A nanobody against a DUF3244 domain, one change at a time

A phenylalanine on a beta strand, with a glutamate two positions along, marks the site of interest on this target, a DUF3244 domain-containing protein from Bacteroidales. The binder is a nanobody of 126 residues. All structures and binding outcomes here are computed predictions, and none comes from an assay.

Target sequence: MMCFQIYAESKPSSNKNEGQQQLIRIFTSNSNRPRCPGRHLTCMYAGDHVTIDLPESISFAEIDIKDNETSVVTGVITYSDPTMYFESLSGSYDIFVITHSLDGTEQQYTATLNF

Starting nanobody: QVQLVESGGGSVQAGGSLRLSCAASGNTSGVIRMGWFRQAPGKEREGVAALVVSIGITYYADSVKGRFTVSLDNAKNTVYLQMNSLKPEDTALYYCAARRFTRDSGQLNPENYQYWGQGTQVTVSA

In silico complex, binder last:
Amino acid sequence: MMCFQIYAESKPSSNKNEGQQQLIRIFTSNSNRPRCPGRHLTCMYAGDHVTIDLPESISFAEIDIKDNETSVVTGVITYSDPTMYFESLSGSYDIFVITHSLDGTEQQYTATLNF
Amino acid sequence: QVQLVESGGGSVQAGGSLRLSCAASGNTSGVIRMGWFRQAPGKEREGVAALVVSIGITYYADSVKGRFTVSLDNAKNTVYLQMNSLKPEDTALYYCAARRFTRDSGQLNPENYQYWGQGTQVTVSA
Repeated sequence: MMCFQIYAESKPSSNKNEGQQQLIRIFTSNSNRPRCPGRHLTCMYAGDHVTIDLPESISFAEIDIKDNETSVVTGVITYSDPTMYFESLSGSYDIFVITHSLDGTEQQYTATLNF
Repeated sequence: QVQLVESGGGSVQAGGSLRLSCAASGNTSGVIRMGWFRQAPGKEREGVAALVVSIGITYYADSVKGRFTVSLDNAKNTVYLQMNSLKPEDTALYYCAARRFTRDSGQLNPENYQYWGQGTQVTVSA
């Protein structure tokens, strides 16, 4: 059983996506055990956007979407404006997210997205 | 590539004001943060002010808080540094810098910025 059952509908994976919005579980790869110590973030995405379900404690988040090691999209979102739009993507990309809490704490997250 | 060109430097007496400008060109779409740094003769380059481009959150060195204001004109791709109540210790070569996404922390750490202008001199006489 996964120790991170946070969202009722989303499974940890699955979604190959041509212009469709999908719900993806985001894990932090930078800290200790991805398990339950860190908060989970959900990334919903389609070919031209990502939306991250940020908690109210987050002031802003930086987003980097990479094709291999090359950034193809970067931007910033906030709790009240949590969607980043871009020119349509297709294929597999890695997303990196850094959240900046109101108290100054930074947290990093990563996942693979299939657009 | 991002190109940065500073302007607005000059000489002023203590208590005076100057406004620096930094025009950005090239591929700026991935730039997350822009900032101002300065280097006095014989000293290391230090961070002065920075902003998160799309949302306007700002950071300042303690030595300039309340006196300097960083701002962005997105339509002109230009970052400004309004410097008020200038002191002789503000004398330095001022650089504009820009950074893309990086996982290293440090809002005013020059090592985290990838693109730099040539600098503009600010001289504050007693």

Residues are numbered sequentially along each chain, not by an antibody scheme. At the start, Val52, Ile55 and Ile57 in the binder's CDR2 loop gather around that phenylalanine, target Phe60. In CDR1, Ile32 and Arg33 meet the glutamate, target Glu62, while Phe101 and Arg103 in CDR3 rest on target Phe96 and Ile98. Each step changes one binder residue and is compared with the parent sequence, the best design up to that point.

Step 1. Could you tell me whether Arg99Tyr improves the binder's affinity for the target? Result: No, predicted affinity drops. Arg99, in CDR3, only grazes target Glu62, yet the tyrosine variant has no reliably modelled binding position. So faint a contact explains little, though a positive charge near the glutamate may help. The parent sequence stands.

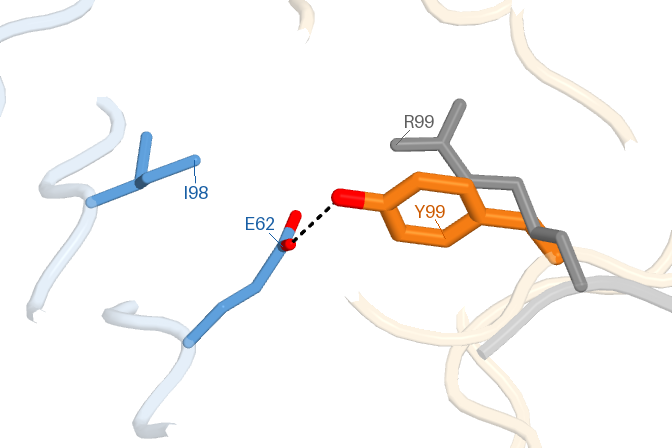
Arg99Tyr near target Glu62 and Ile98, with the old side chain gray, the new one orange and target residues blue. Throughout, dashed lines are the polar contacts of just the one model drawn; the description keeps to bonds found in a majority of the models.

Step 2. What's the verdict on Arg103Val? Result: Unfavourable, with weaker predicted binding. This CDR3 arginine lies against target Phe96, Ile98 and Gln108 and makes a backbone hydrogen bond to Gln108. Valine removes a like-charge pairing with target Lys66, but is probably too short to cover the same surface, and the binder's placement becomes uncertain. Arg103 stays.

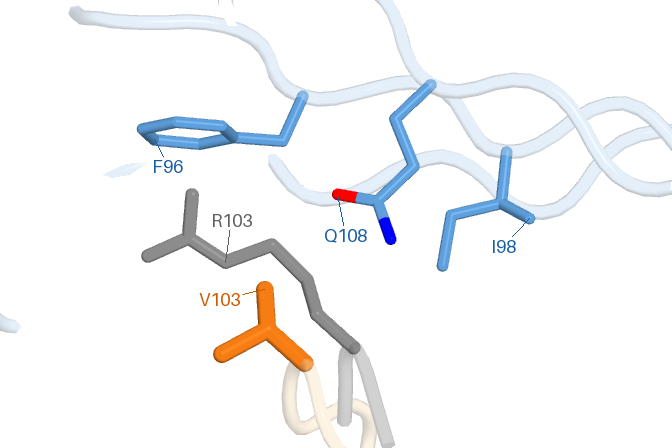
Arg103Val laid onto the parent's pose, with target Phe96, Ile98 and Gln108.

Step 3. Is the interaction likely to be reinforced by Ile57Val? Result: Yes, it is predicted to be reinforced. Both side chains sit against target Phe60 from CDR2, and the binder shifts position. Losing one carbon may let it settle more comfortably, although the contacts alone do not show why. Val57 enters the parent sequence.

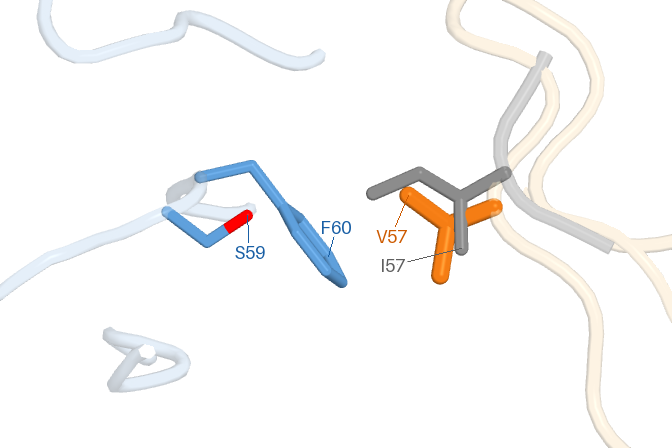
Ile57Val beside target Ser59 and Phe60.

Step 4. Does Arg103Glu reduce the binder's affinity? Result: Yes, computed affinity falls sharply. The arginine now rests on target Phe96 and Gln108, keeping its backbone hydrogen bond, whereas the glutamate variant cannot be placed with confidence. A shorter, acidic side chain presumably makes a poor neighbour for the aromatic ring. The change is dropped.

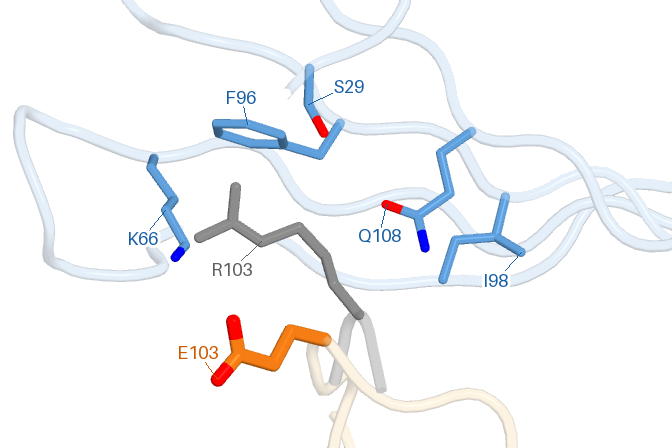
Arg103Glu laid onto the parent's pose, with target Lys66, Phe96, Ile98 and Gln108.

Step 5. How does Ile55Leu affect recognition of the target? Result: Predicted recognition suffers badly. From CDR2, Ile55 fits against target Phe60, Val76 and the loop residue Thr78. Leucine is just as large and oily, but branches one carbon further out, and no dependable complex emerges. Shape seems to matter here, so isoleucine remains.

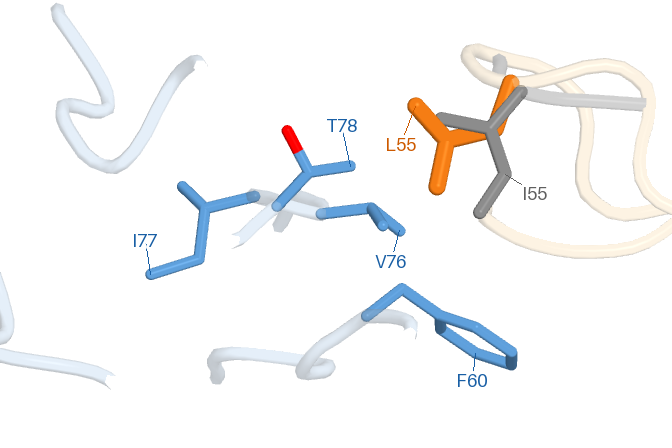
Ile55Leu among target Phe60, Val76 and Thr78.

Step 6. Could you tell me whether Val53Tyr improves affinity? Result: No, modelled affinity drops. Val53 in CDR2 has no lasting contact with the target, and with tyrosine the binding mode is unclear. No lost contact accounts for this, but the ring might disturb the loop that carries Val52 and Ile55. Valine is kept.

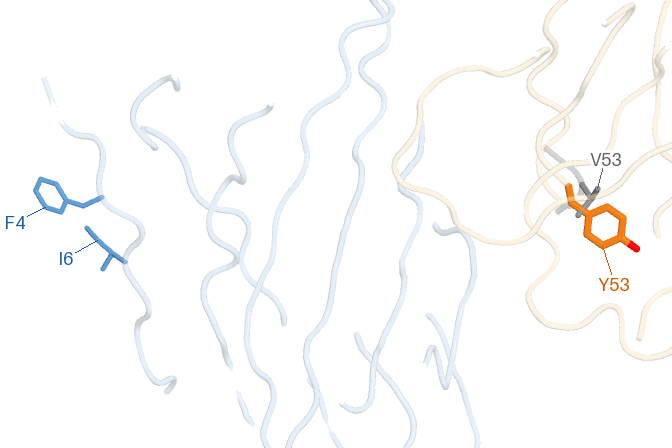
Val53Tyr with target Phe4 and Ile6.

Step 7. What's the verdict on Arg33Phe? Result: Very favourable, with much better predicted binding. This CDR1 position trades a salt bridge with target Glu62 for packing against target Phe60. In CDR3, binder Gly106 gains a backbone hydrogen bond to target Glu106, and binder Gln107 now touches and hydrogen-bonds to target His100. Pairing two aromatic rings plausibly buries more nonpolar surface and seats the binder better. Phe33 is carried forward.

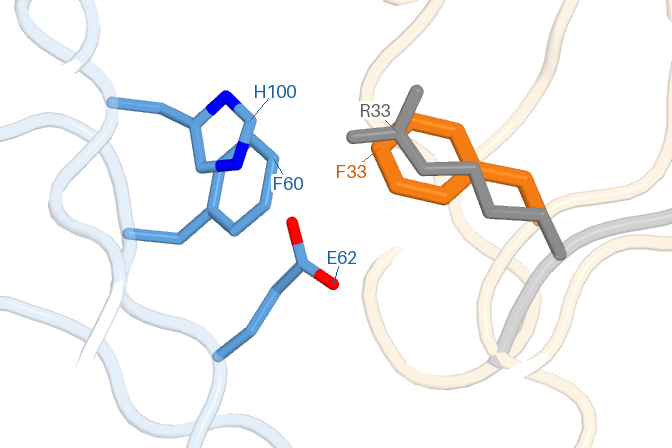
Arg33Phe with target Phe60, Glu62 and His100.

Step 8. Is the interaction likely to be reinforced by Gly30Thr? Result: No, the prediction leaves it about as it is. Gly30 in CDR1 by now only brushes target Thr74. Threonine packs against that residue, but binder Ile32 loses its own contact with it, so gain and loss may cancel. The parent sequence keeps glycine.

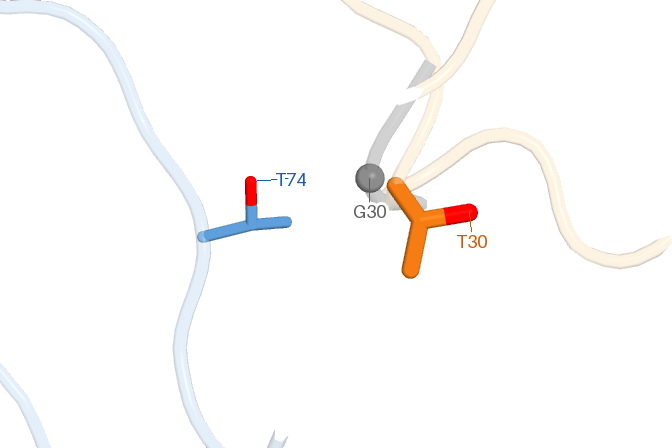
Gly30Thr next to target Thr74.

Step 9. Does Val52Ala reduce the binder's affinity? Result: Yes, predicted affinity decreases greatly. Val52 in CDR2 presses on target Phe60, while alanine makes no consistent contact. The binder shifts, and Ile32 lets go of target Thr74 as Gly106 loses its bond to target Glu106. Those two methyl groups appear to steady the wider interface, and Val52 stays.

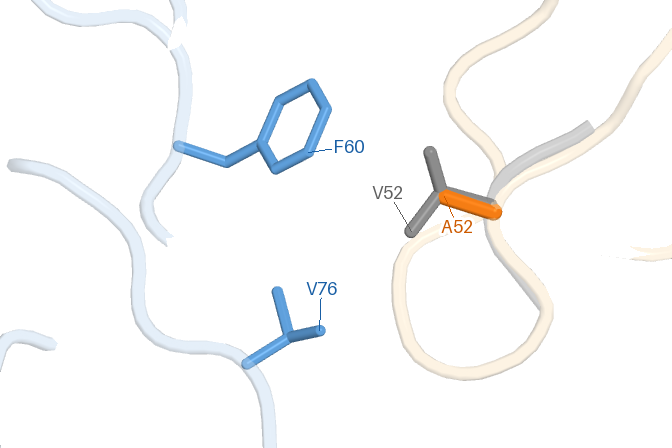
Val52Ala near target Phe60 and Val76.

Step 10. What does Ile32Phe do to recognition of the target? Result: Recognition is predicted to suffer severely. Ile32 in CDR1 nestles against target Glu62 and Thr74, both on strands. With phenylalanine the complex is no longer well defined, perhaps because a broad, rigid ring cannot fit where a compact branched chain does. The change is set aside.

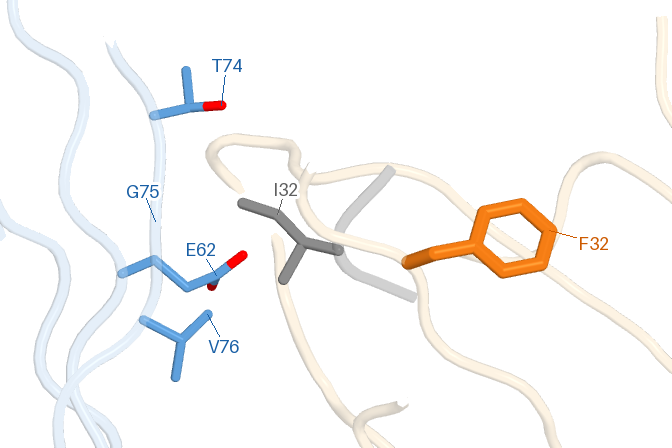
Ile32Phe by target Glu62, Thr74 and Val76.

Step 11. Could you tell me whether Ile32Arg improves affinity? Result: No, computed affinity drops steeply. Arginine could in principle pair with target Glu62, but isoleucine's packing on Glu62 and Thr74 gives way to an uncertain placement. Together with the previous step, this suggests limited room for longer side chains, charged or not. Ile32 remains.

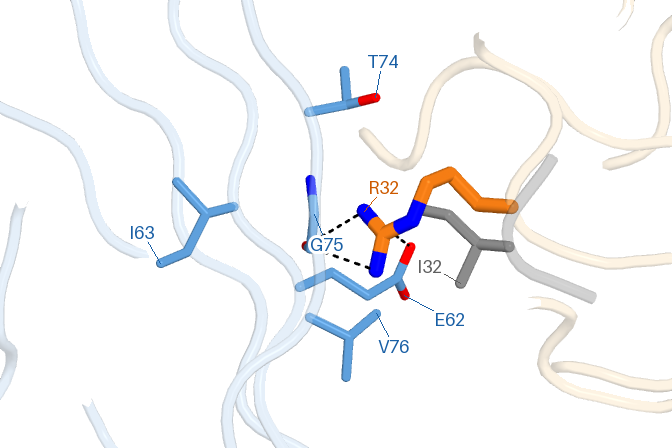
Ile32Arg by target Glu62, Thr74 and Val76.

Step 12. What's the verdict on Arg99His? Result: Very unfavourable, with far weaker predicted binding. In the present parent sequence, Arg99 forms a salt bridge with target Glu62, and the histidine variant finds no convincing position. Histidine is shorter and mostly uncharged at neutral pH, so, like tyrosine, it probably cannot serve the glutamate as arginine does. Arg99 is retained.

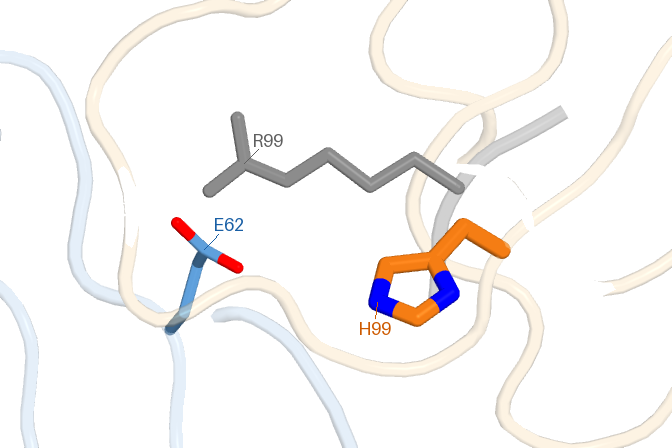
Arg99His facing target Glu62.

Step 13. Is the interaction likely to be reinforced by Arg103Gly? Result: No, it is predicted to be undermined. Packing on target Phe96 and the backbone bond to target Gln108 dwindle to a light touch on Gln108. Binder Ser105 picks up a contact with target Glu106, apparently too little to compensate. As with valine and glutamate, arginine's reach seems to be missed, and it stays.

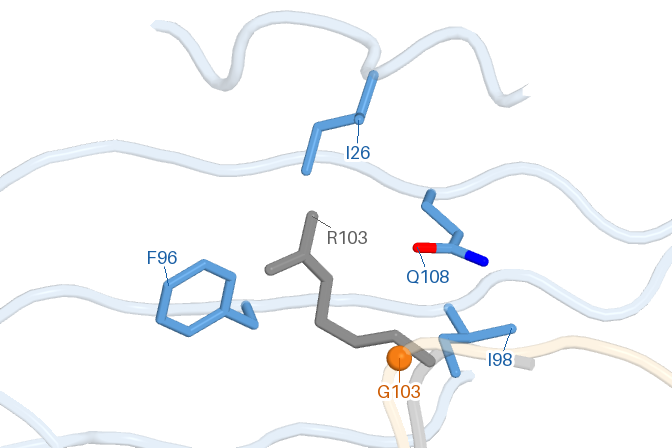
Arg103Gly with target Phe96, Ile98 and Gln108.

Step 14. Does Tyr59Trp reduce the binder's affinity? Result: Yes, modelled affinity decreases markedly. Either ring at this CDR2 position lies on target Phe60, but other contacts rearrange. Binder Gly30 gains a backbone bond to target Thr74, and Phe33 reaches target Glu62. Meanwhile, binder Ile32 loses target Thr74, Gly106 loses its bond to target Glu106, and Gln107 stops packing on target His100. The larger ring may crowd its neighbours, and tyrosine is kept.

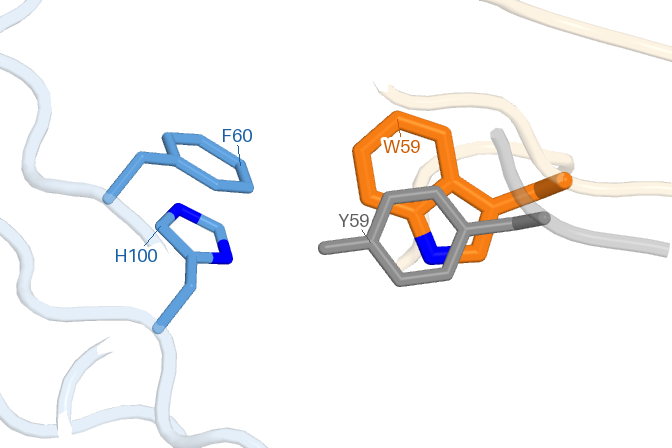
Tyr59Trp near target Phe60 and His100.

Step 15. How does Gly30Lys affect recognition of the target? Result: Predicted recognition improves. Where glycine scarcely meets target Thr74, lysine lies against it and hydrogen-bonds to the backbone of target Ser71, although binder Gln107 stops packing on target His100. Threonine also reached Thr74, so the advantage probably comes from lysine's length and its amino tip. Lys30 joins the parent sequence.

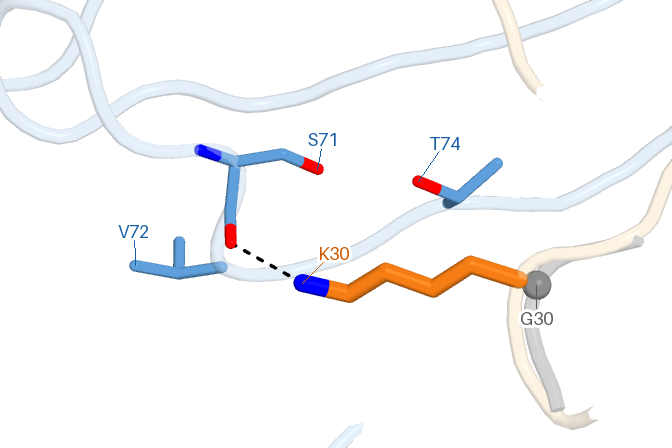
Gly30Lys along target Ser71, Val72 and Thr74.

Step 16. Could you tell me whether Thr102Asn improves affinity? Result: No, predicted affinity is about steady. Both small polar residues merely skim target Ile98, so this CDR3 side chain seems to contribute little either way. Thr102 is left in place.

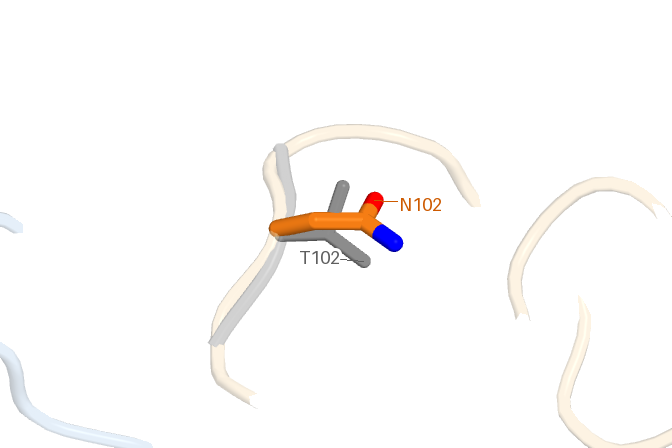
Thr102Asn, with no target residue close enough to be drawn.

Step 17. What's the verdict on Gln107Arg? Result: Favourable, as predicted binding improves. The CDR3 glutamine hydrogen-bonds to target His100 and Glu106. Arginine keeps the His100 bond, forms a salt bridge with Glu106, bonds to the backbone of target Gly104 and packs against all three. Its long, positively charged side chain appears well matched to this acidic, polar patch. Arg107 is adopted.

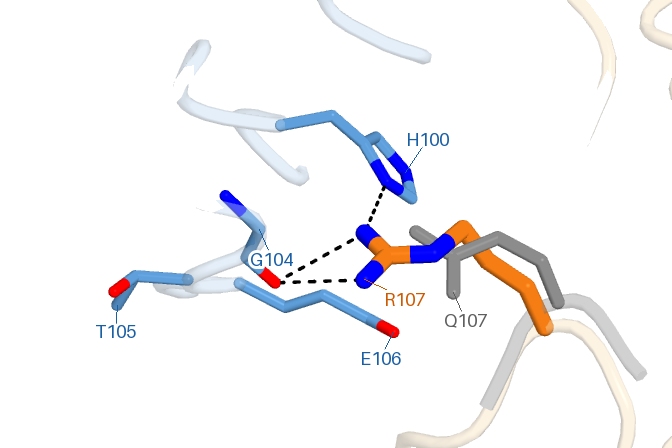
Gln107Arg with target His100, Gly104 and Glu106.

Step 18. Is the interaction likely to be reinforced by Phe101Asn? Result: No, it is predicted to be badly undermined. The CDR3 ring spans target Glu62, Ile63, Asp64, Phe96 and Ile98, whereas asparagine offers a hydrogen bond to target Ser71. Binder Arg100 gains a backbone bond to target Thr74, and Thr102 reaches target Glu62 and Asp64. However, Lys30 loses target Ser71 and Thr74, and Ile32 also loses Thr74. Scattered polar contacts seem a poor substitute for a broad ring, so Phe101 stays.

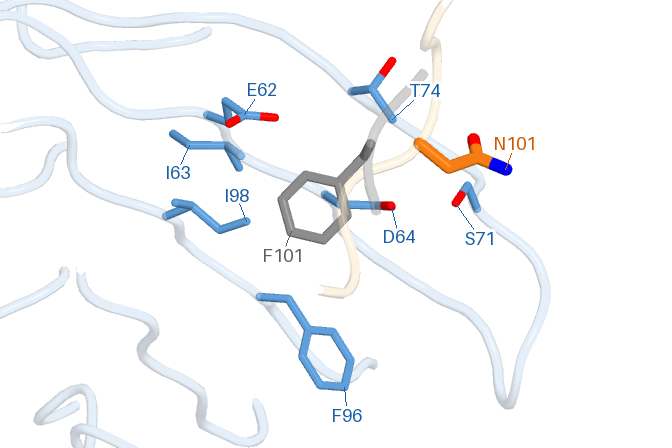
Phe101Asn amid target Glu62, Asp64, Ser71, Phe96 and Ile98.

The best design overall carries Gly30Lys + Arg33Phe + Ile57Val + Gln107Arg. It is predicted to bind far better than the starting nanobody, and its interface is modelled with confidence.

Final nanobody: QVQLVESGGGSVQAGGSLRLSCAASGNTSKVIFMGWFRQAPGKEREGVAALVVSIGVTYYADSVKGRFTVSLDNAKNTVYLQMNSLKPEDTALYYCAARRFTRDSGRLNPENYQYWGQGTQVTVSA

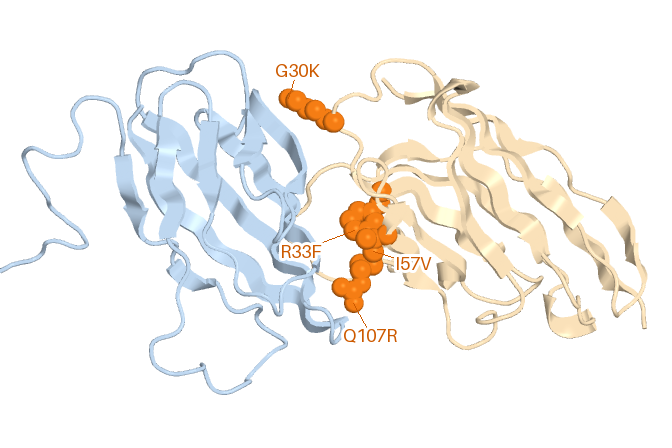
The final complex, with the target pale blue, the binder pale orange and the side chains that differ from the start as orange spheres.

The predictions favour a closely fitted nonpolar cluster around target Phe60, made of binder Phe33, Val52, Ile55, Val57 and Tyr59. They also favour a compact branched residue at binder position 32, against target Glu62 and Thr74, and an aromatic ring at 101, across the strands bearing target Glu62 and Phe96.

Around this core, they favour long, positively charged side chains with specific partners: binder Arg99 for target Glu62, Arg107 for target His100 and Glu106, Lys30 for the backbone of target Ser71, and Arg103 lying on target Phe96. Positive charge does not suit every position, since phenylalanine is preferred at binder 33 and isoleucine at 32.

The computed results argue against extra bulk at binder positions 32, 53 and 59, against moving the branch at 55, and against shrinking 52, 101 or 103. They also weigh against giving up the charge at 99, and especially against an acid in place of Arg103.